# Shaping a nanobody against elongation factor 1-beta

The target is elongation factor 1-beta from Euryarchaeota, possibly a single domain of it.

Target sequence: MGEVVATVKLMPESPDVDLEQMKIDAQNVVSEDAELHKIDEEPIAFGLVALNVMFIIDDGEGGTEIVEEKLAKLPNVNSVEVLDVRRLM

Starting nanobody: QWQLVESGGGLVQAGGSLRLSCTASGFTFRIFLMGWYRQTAGNEREWVAFIINKGHINYADSVKGRFTISRDNAKNTVYLQMNSLKPEDTAVYYCAALAEDKDDPEIYWGQGTPVTVSS

Folding the sequences together gives this model.
Amino acid sequence: MGEVVATVKLMPESPDVDLEQMKIDAQNVVSEDAELHKIDEEPIAFGLVALNVMFIIDDGEGGTEIVEEKLAKLPNVNSVEVLDVRRLM
Amino acid sequence: QWQLVESGGGLVQAGGSLRLSCTASGFTFRIFLMGWYRQTAGNEREWVAFIINKGHINYADSVKGRFTISRDNAKNTVYLQMNSLKPEDTAVYYCAALAEDKDDPEIYWGQGTPVTVSS
Repeated sequence: MGEVVATVKLMPESPDVDLEQMKIDAQNVVSEDAELHKIDEEPIAFGLVALNVMFIIDDGEGGTEIVEEKLAKLPNVNSVEVLDVRRLM
Repeated sequence: QWQLVESGGGLVQAGGSLRLSCTASGFTFRIFLMGWYRQTAGNEREWVAFIINKGHINYADSVKGRFTISRDNAKNTVYLQMNSLKPEDTAVYYCAALAEDKDDPEIYWGQGTPVTVSS
């Protein structure tokens, strides 16, 4: 059993959100169960900027889902979408 | 096949009101938000108001206090109530939906409905 690399997209609730604070909050949540690799900004529409969060987690039951659920509960996050999940070999 | 069907545009005197509506149908992807852009001649489209799927509402500064966006989830319809209209609100108003295919969010446009506010 190896590690899994996941990339998830955090859609903000508003164009006025503090993206730097949202990155900090995401890093703290991810670090509870996983290893943060990076966070990238992606301009979308309506003045919204999404965060693409890449993290590494052990390939266990419910692995990426625990991180996704915690991220979805952060303030200023409208939704979390899984973009990619890959096994490290 | 997806559609965004707009209605409610027209000619109105300054200080008057109009109500725009937009109904979404046929989307096979999740819609994250619906809202409105507007475009004046020779300019880029600018966003006006939108509702995200959790219900949070956002307004551009230029319309706060005058425009109200609302949603009827049963009908997949958003409304833009435009009060205290000014000549500078004259534009083509576009319904827009942000929906995500598996990999990327994409914006989907209605055909636009002209609004003219005369002084």

The site spans target strands bearing K9, M11, E42, I44, L48, N78, E81 and L83, and target loops bearing E13, S14, P15 and F46. Initially, the nanobody surrounds target F46 with L33, Y37, W47, F50 and A96.

The structures and binding effects are model predictions, so experiments could tell a different story. Each step applies swaps to the template, the best design so far. Numbering runs sequentially along each chain, without an antibody scheme, and residues belong to the nanobody unless marked as the target's.

## 1. F50T and A96R

F50T with A96R ranks far worse, and the template stays. F50 lies against target P15, F46 and L48, and A96 against target F46. The variant has no reliable pose, but losing a ring and adding a bulky charge probably both suit this nonpolar patch poorly.

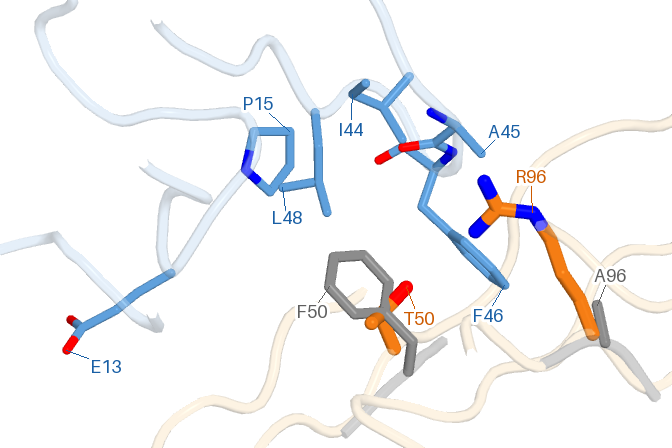
F50T and A96R overlaid on the template's pose near target P15, F46 and L48, with old side chains gray, new ones orange and target residues blue. Throughout, dashed lines are the polar contacts of just the one model drawn; some don't hold up in repeat predictions, and the text doesn't count them.

## 2. I52Y, K54N and K102G

With I52Y, K54N and K102G, the modelled interaction gets stronger, giving a new template. In CDR2, Y52 keeps contact with target E13 and N78, reaches target M11 and hydrogen-bonds to the target P12 backbone, which isoleucine's side chain cannot do. N54 bonds to target N78, replacing lysine's bond to the target V77 backbone. Position 102 makes no lasting contact.

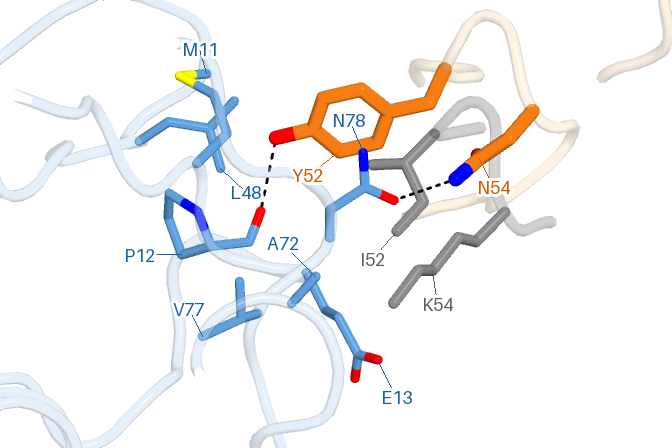
I52Y and K54N beside target M11, P12, V77 and N78.

## 3. L33D, E100D and D103N

L33D, E100D and D103N are expected to hurt badly and are dropped. No dependable pose emerges. In CDR1, L33 rests on target F46, where burying a carboxylate would plausibly be costly, though the CDR3 swaps may contribute.

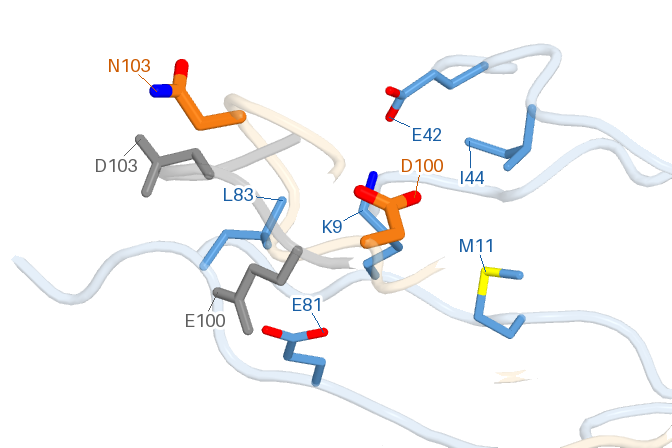
D103N and E100D overlaid on the template's pose near target K9, E81 and L83.

## 4. N58V and L98I

The pair N58V and L98I is predicted to destabilize the complex greatly, so the template stands. Valine cannot reproduce the N58 hydrogen bond to the target E13 backbone, and residue 98 moves from target I44 to target L48. The pose shifts, with L33, W47 and F50 all losing target F46.

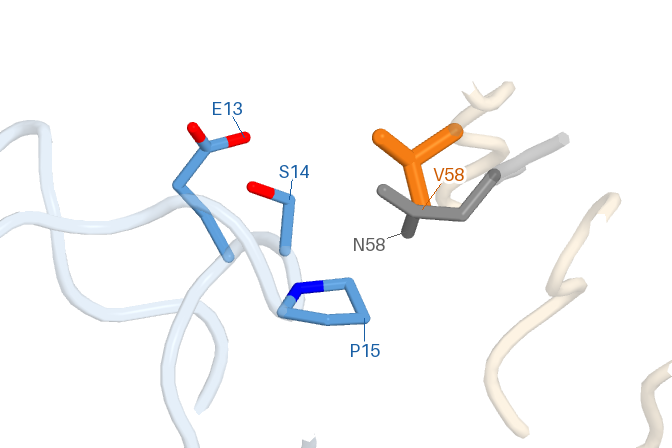
N58V beside target E13, S14 and P15.

## 5. L33F, N54R and D103N

Combining L33F, N54R and D103N ranks much worse, and none is kept. The variant's placement is uncertain. Phenylalanine may crowd target F46, while arginine may be too long to preserve the bond to target N78.

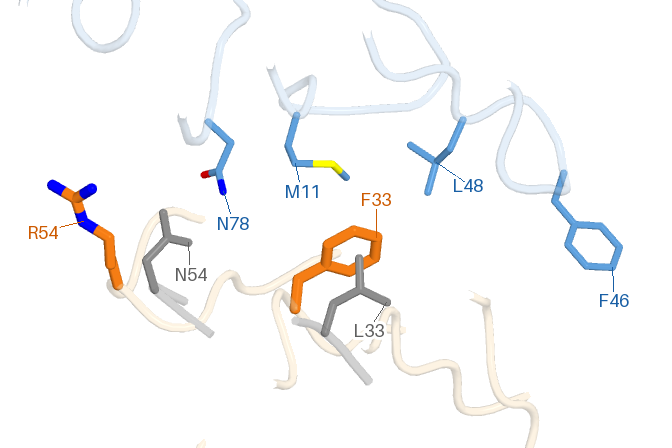
L33F and N54R with target F46 and N78.

## 6. G35W, H56S and L98V

After G35W, H56S and L98V, the modelled interaction gets far weaker, and the template remains. No pose is trustworthy. G35 just grazes target F46, so tryptophan may not fit, and the shorter residues may lose target E13 and I44.

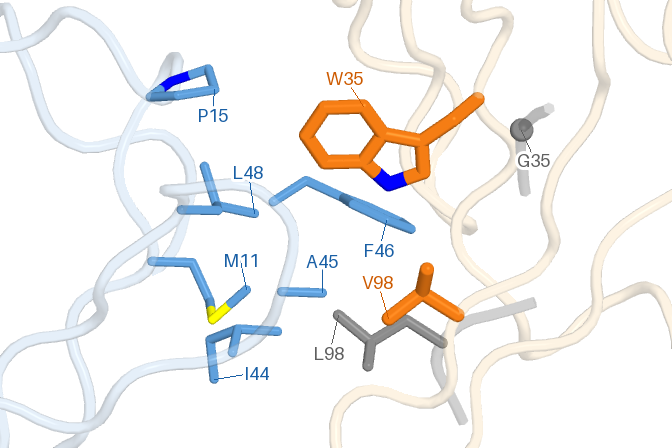
L98V and G35W with target I44 and F46.

## 7. R30S, L33V and D104Y

R30S, L33V and D104Y rank far worse and are discarded. Removing the D104 charge near target E42 looks attractive, yet the variant finds no convincing pose. One possibility is that valine falls short of target F46.

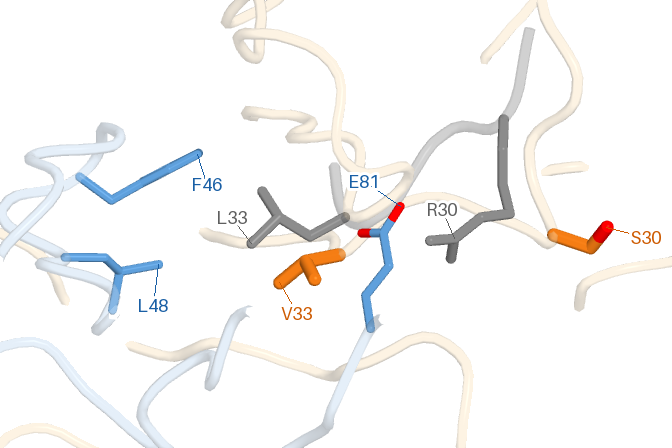
L33V and R30S with target F46 and E81.

## 8. N58D, L98H and D103P

Together, N58D, L98H and D103P are expected to hurt severely and are left behind. The nanobody sits differently, with none of the new residues in steady contact. Aspartate lacks the amide donor that probably serves the target E13 backbone, and histidine is a more polar partner for target I44.

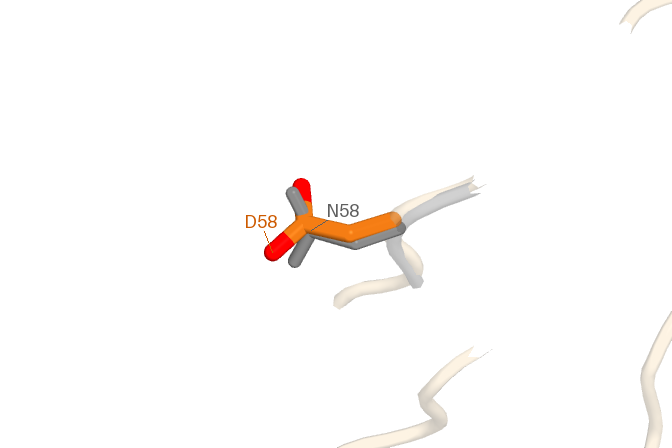
N58D, with the template overlaid on the new pose and no target residue near enough to draw.

## 9. N54S, L98G and D104Y

Predicted affinity is much lower with N54S, L98G and D104Y, so the template holds. Serine loses the hydrogen bond to target N78. Glycine gives up packing against target I44, as does P105, suggesting that this hydrophobic side chain needs cover.

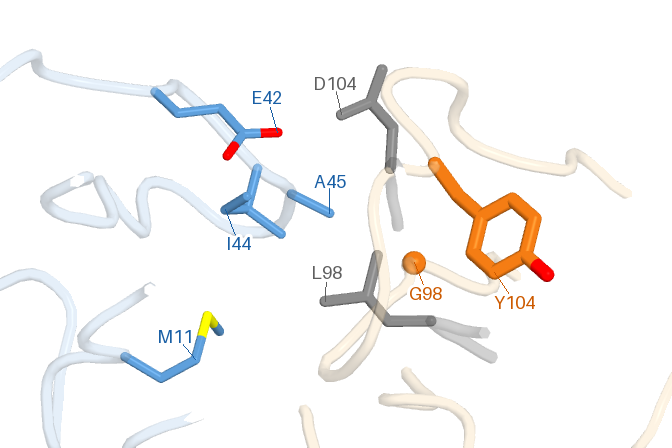
L98G and D104Y near target E42, I44 and A45.

## 10. R30K and Y52T

R30K with Y52T ranks worse and is not retained. Threonine bonds to target N78 but loses tyrosine's contacts with target M11, P12 and E13. Since R30 only brushes target E81 in the template, the missing ring is the likelier cause.

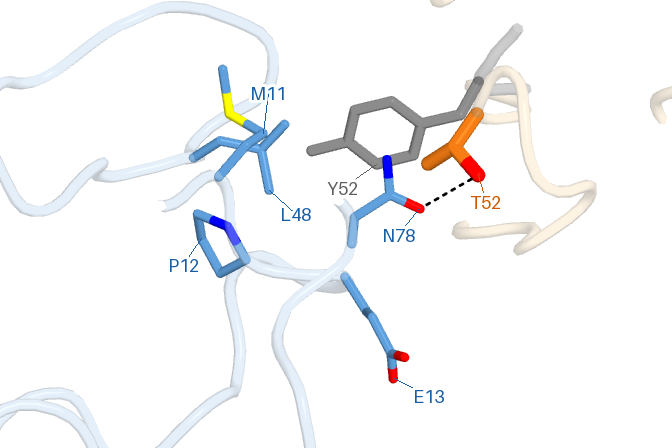
Y52T beside target M11, P12, E13 and N78.

## 11. F50W, H56Y and P105V

F50W, H56Y and P105V are predicted to be strongly destabilizing, and the template stays. Without a reliable pose, the cause is unclear. The larger rings may overcrowd target E13, P15 and F46.

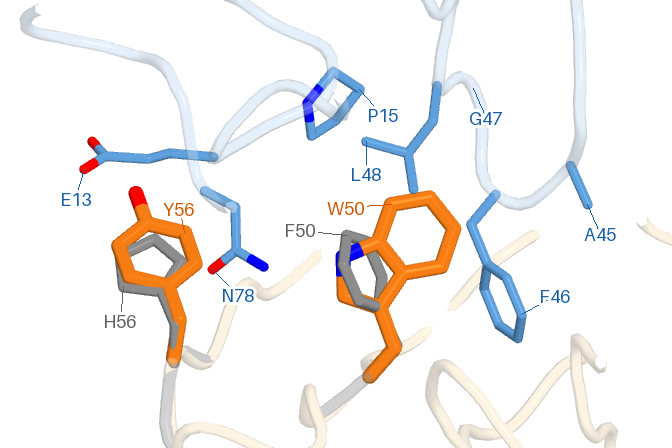
F50W and H56Y overlaid on the template's pose near target E13, P15 and F46.

## 12. H56N and P105N

H56N and P105N are predicted to stabilize the complex, and both enter the template. N56 keeps the bond to the target E13 backbone and adds one to target N78. N105 still covers target I44 while bonding to target K9 and E42, a pairing suited to an amide that both accepts and donates. The G102 backbone also bonds to target K9, and E100 and D104 no longer sit close to target acids.

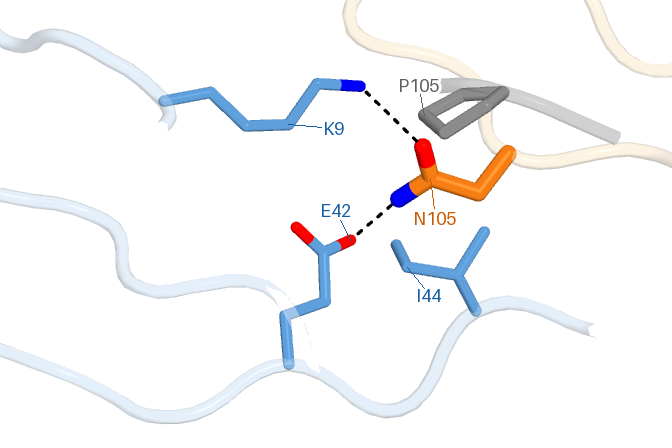
P105N beside target K9, E42 and I44.

## 13. G35L, E100D and D101N

The modelled interaction gets much weaker with G35L, E100D and D101N, which are dropped. D101N removes a negative charge near target E81, but no credible pose results. As in step 6, a side chain at 35 may obstruct target F46.

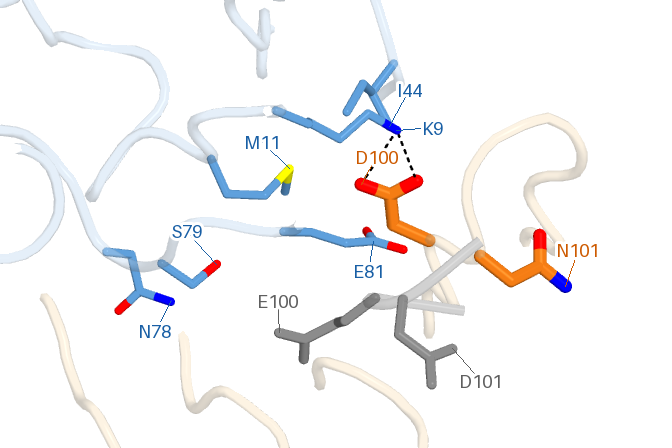
E100D and D101N with target K9, S79 and E81.

## 14. F50V, D103W and N105K

F50V, D103W and N105K rank far worse, leaving the template unchanged. K105 gains a salt bridge to target E42 but loses target K9 and I44. V50 loses target P15 and L48, and W103 leaves target L83. The new charge pair apparently cannot repay these losses.

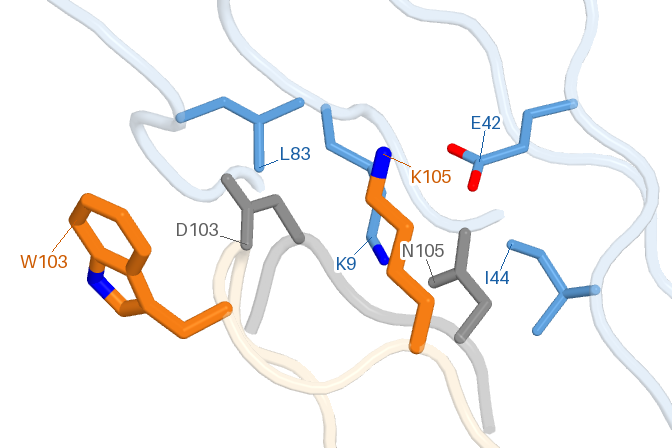
N105K and D103W with target K9, E42, I44 and L83.

## 15. F29I, F32A and D101R

Predicted affinity is about the same after F29I, F32A and D101R, so the template is kept. Neither CDR1 position contacts the target steadily. Arginine removes a like-charge pairing with target E81 but hardly reaches that residue.

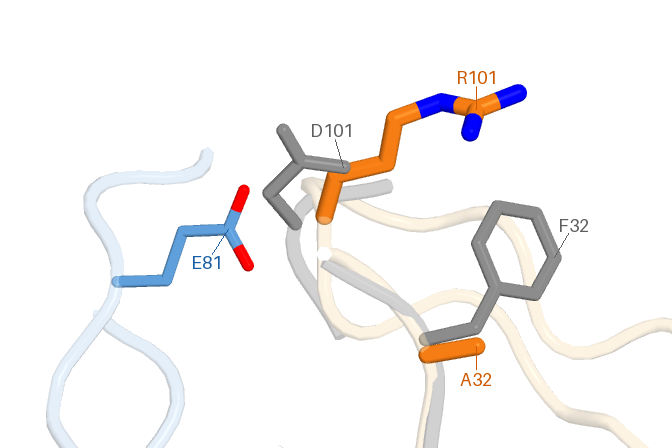
D101R and F32A with target E81.

## 16. N53P, E100I and D101R

N53P, E100I and D101R are expected to help and are carried forward. The I100 backbone bonds to target K9, and R101 now lies against target E81, while P53 makes no lasting contact. Shedding acids near target E81 plausibly matters, although step 15 suggests that D101R may not suffice alone.

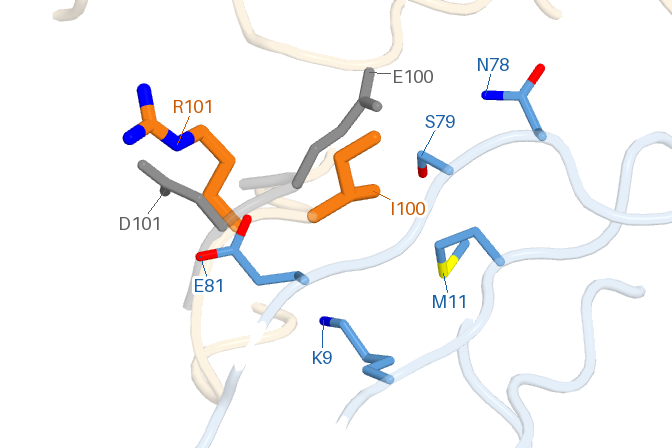
E100I and D101R near target K9, M11 and E81.

## 17. N54P, R101T and I107L

With N54P, R101T and I107L, predicted affinity is lower, and the template stands. Proline loses the bond to target N78, and threonine meets target E81 without a positive charge. These losses seem to outweigh L107 packing against target A45 and a new G102 backbone bond to target E81.

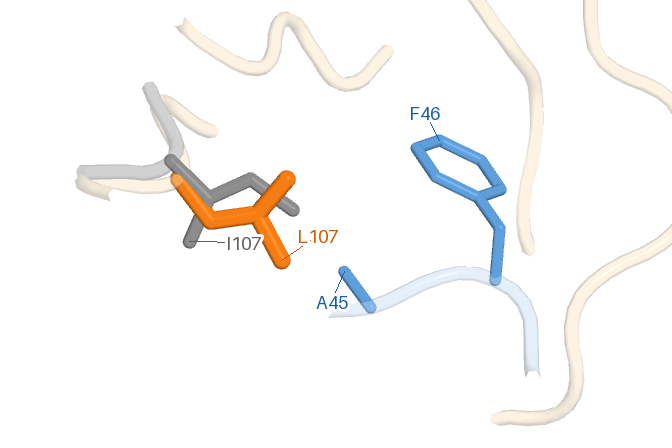
I107L beside target A45 and F46.

## 18. L33V, N58K and R101Y

L33V, N58K and R101Y rank much worse and are set aside. The pose is unresolved. The swaps alter partners of target F46, E13 and E81 at once, so none can be singled out.

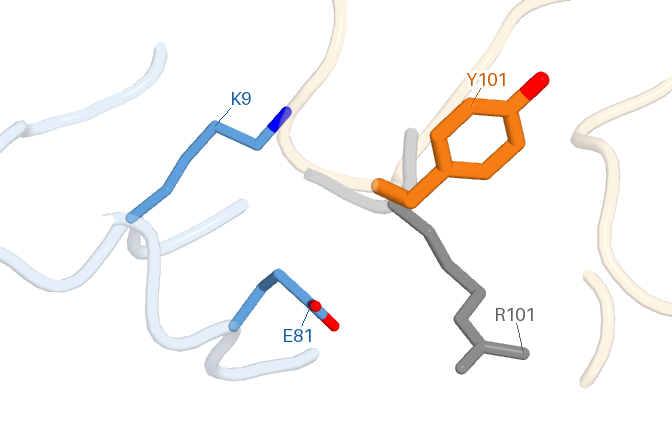
R101Y overlaid on the template's pose near target K9 and E81.

## 19. A99D, R101K and D103P

A99D, R101K and D103P rank better and join the template. K101 forms a salt bridge with target E81, where arginine only packed. P103 keeps contact with target L83, arguably suiting it better than a charged residue. D99 just brushes target K9, and I100 gains packing against target M11.

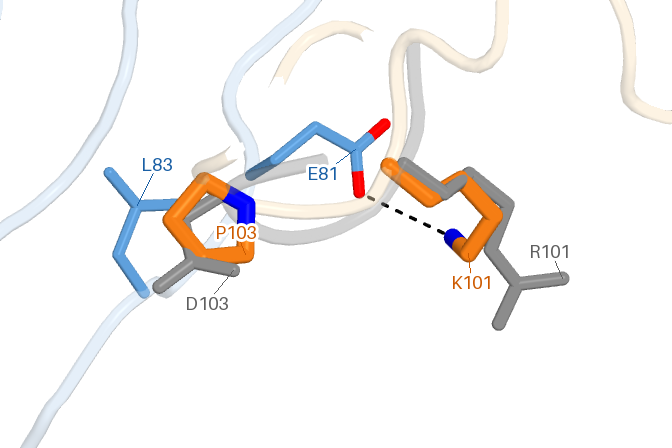
R101K and D103P beside target E81 and L83.

## What the target wants

The design from step 19 is the best overall, ranking far better than the start with a confidently predicted interface. It carries I52Y, N53P, K54N, H56N, A99D, E100I, D101K, K102G, D103P and P105N.

Final sequence: QWQLVESGGGLVQAGGSLRLSCTASGFTFRIFLMGWYRQTAGNEREWVAFIYPNGNINYADSVKGRFTISRDNAKNTVYLQMNSLKPEDTAVYYCAALDIKGPDNEIYWGQGTPVTVSS

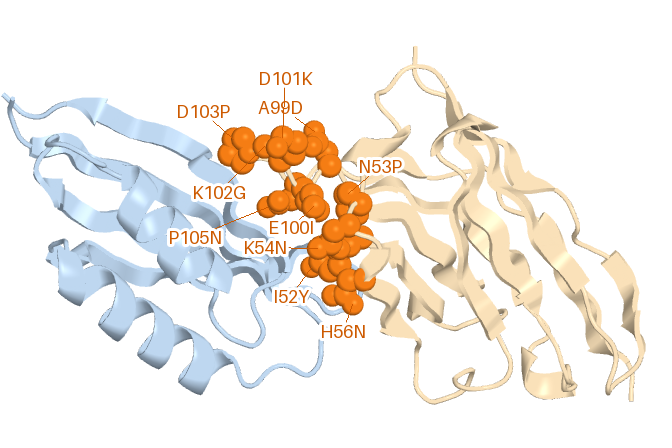
The final complex, with the target pale blue, the nanobody pale orange and side chains changed from the start as orange spheres.

The predictions favor preserving the hydrophobic cradle of L33, Y37, W47, F50 and L98 around target F46, with small residues at 35 and 96. In CDR2, they favor tyrosine at 52 for target M11 and P12, and asparagines at 54, 56 and 58 for hydrogen bonds to target N78 or the target E13 backbone.

In CDR3, they favor nonpolar residues at 100 and 103 against target M11 and L83, lysine at 101 facing target E81, and an amide at 105 between target K9 and E42. These swaps arrive in groups, so their individual worth is inferred.

The predictions argue against acids close to target E81 and, above all, against disturbing the core. Every variant altering position 33, 35, 50, 58, 96 or 98 ranks far worse, though always with other swaps alongside.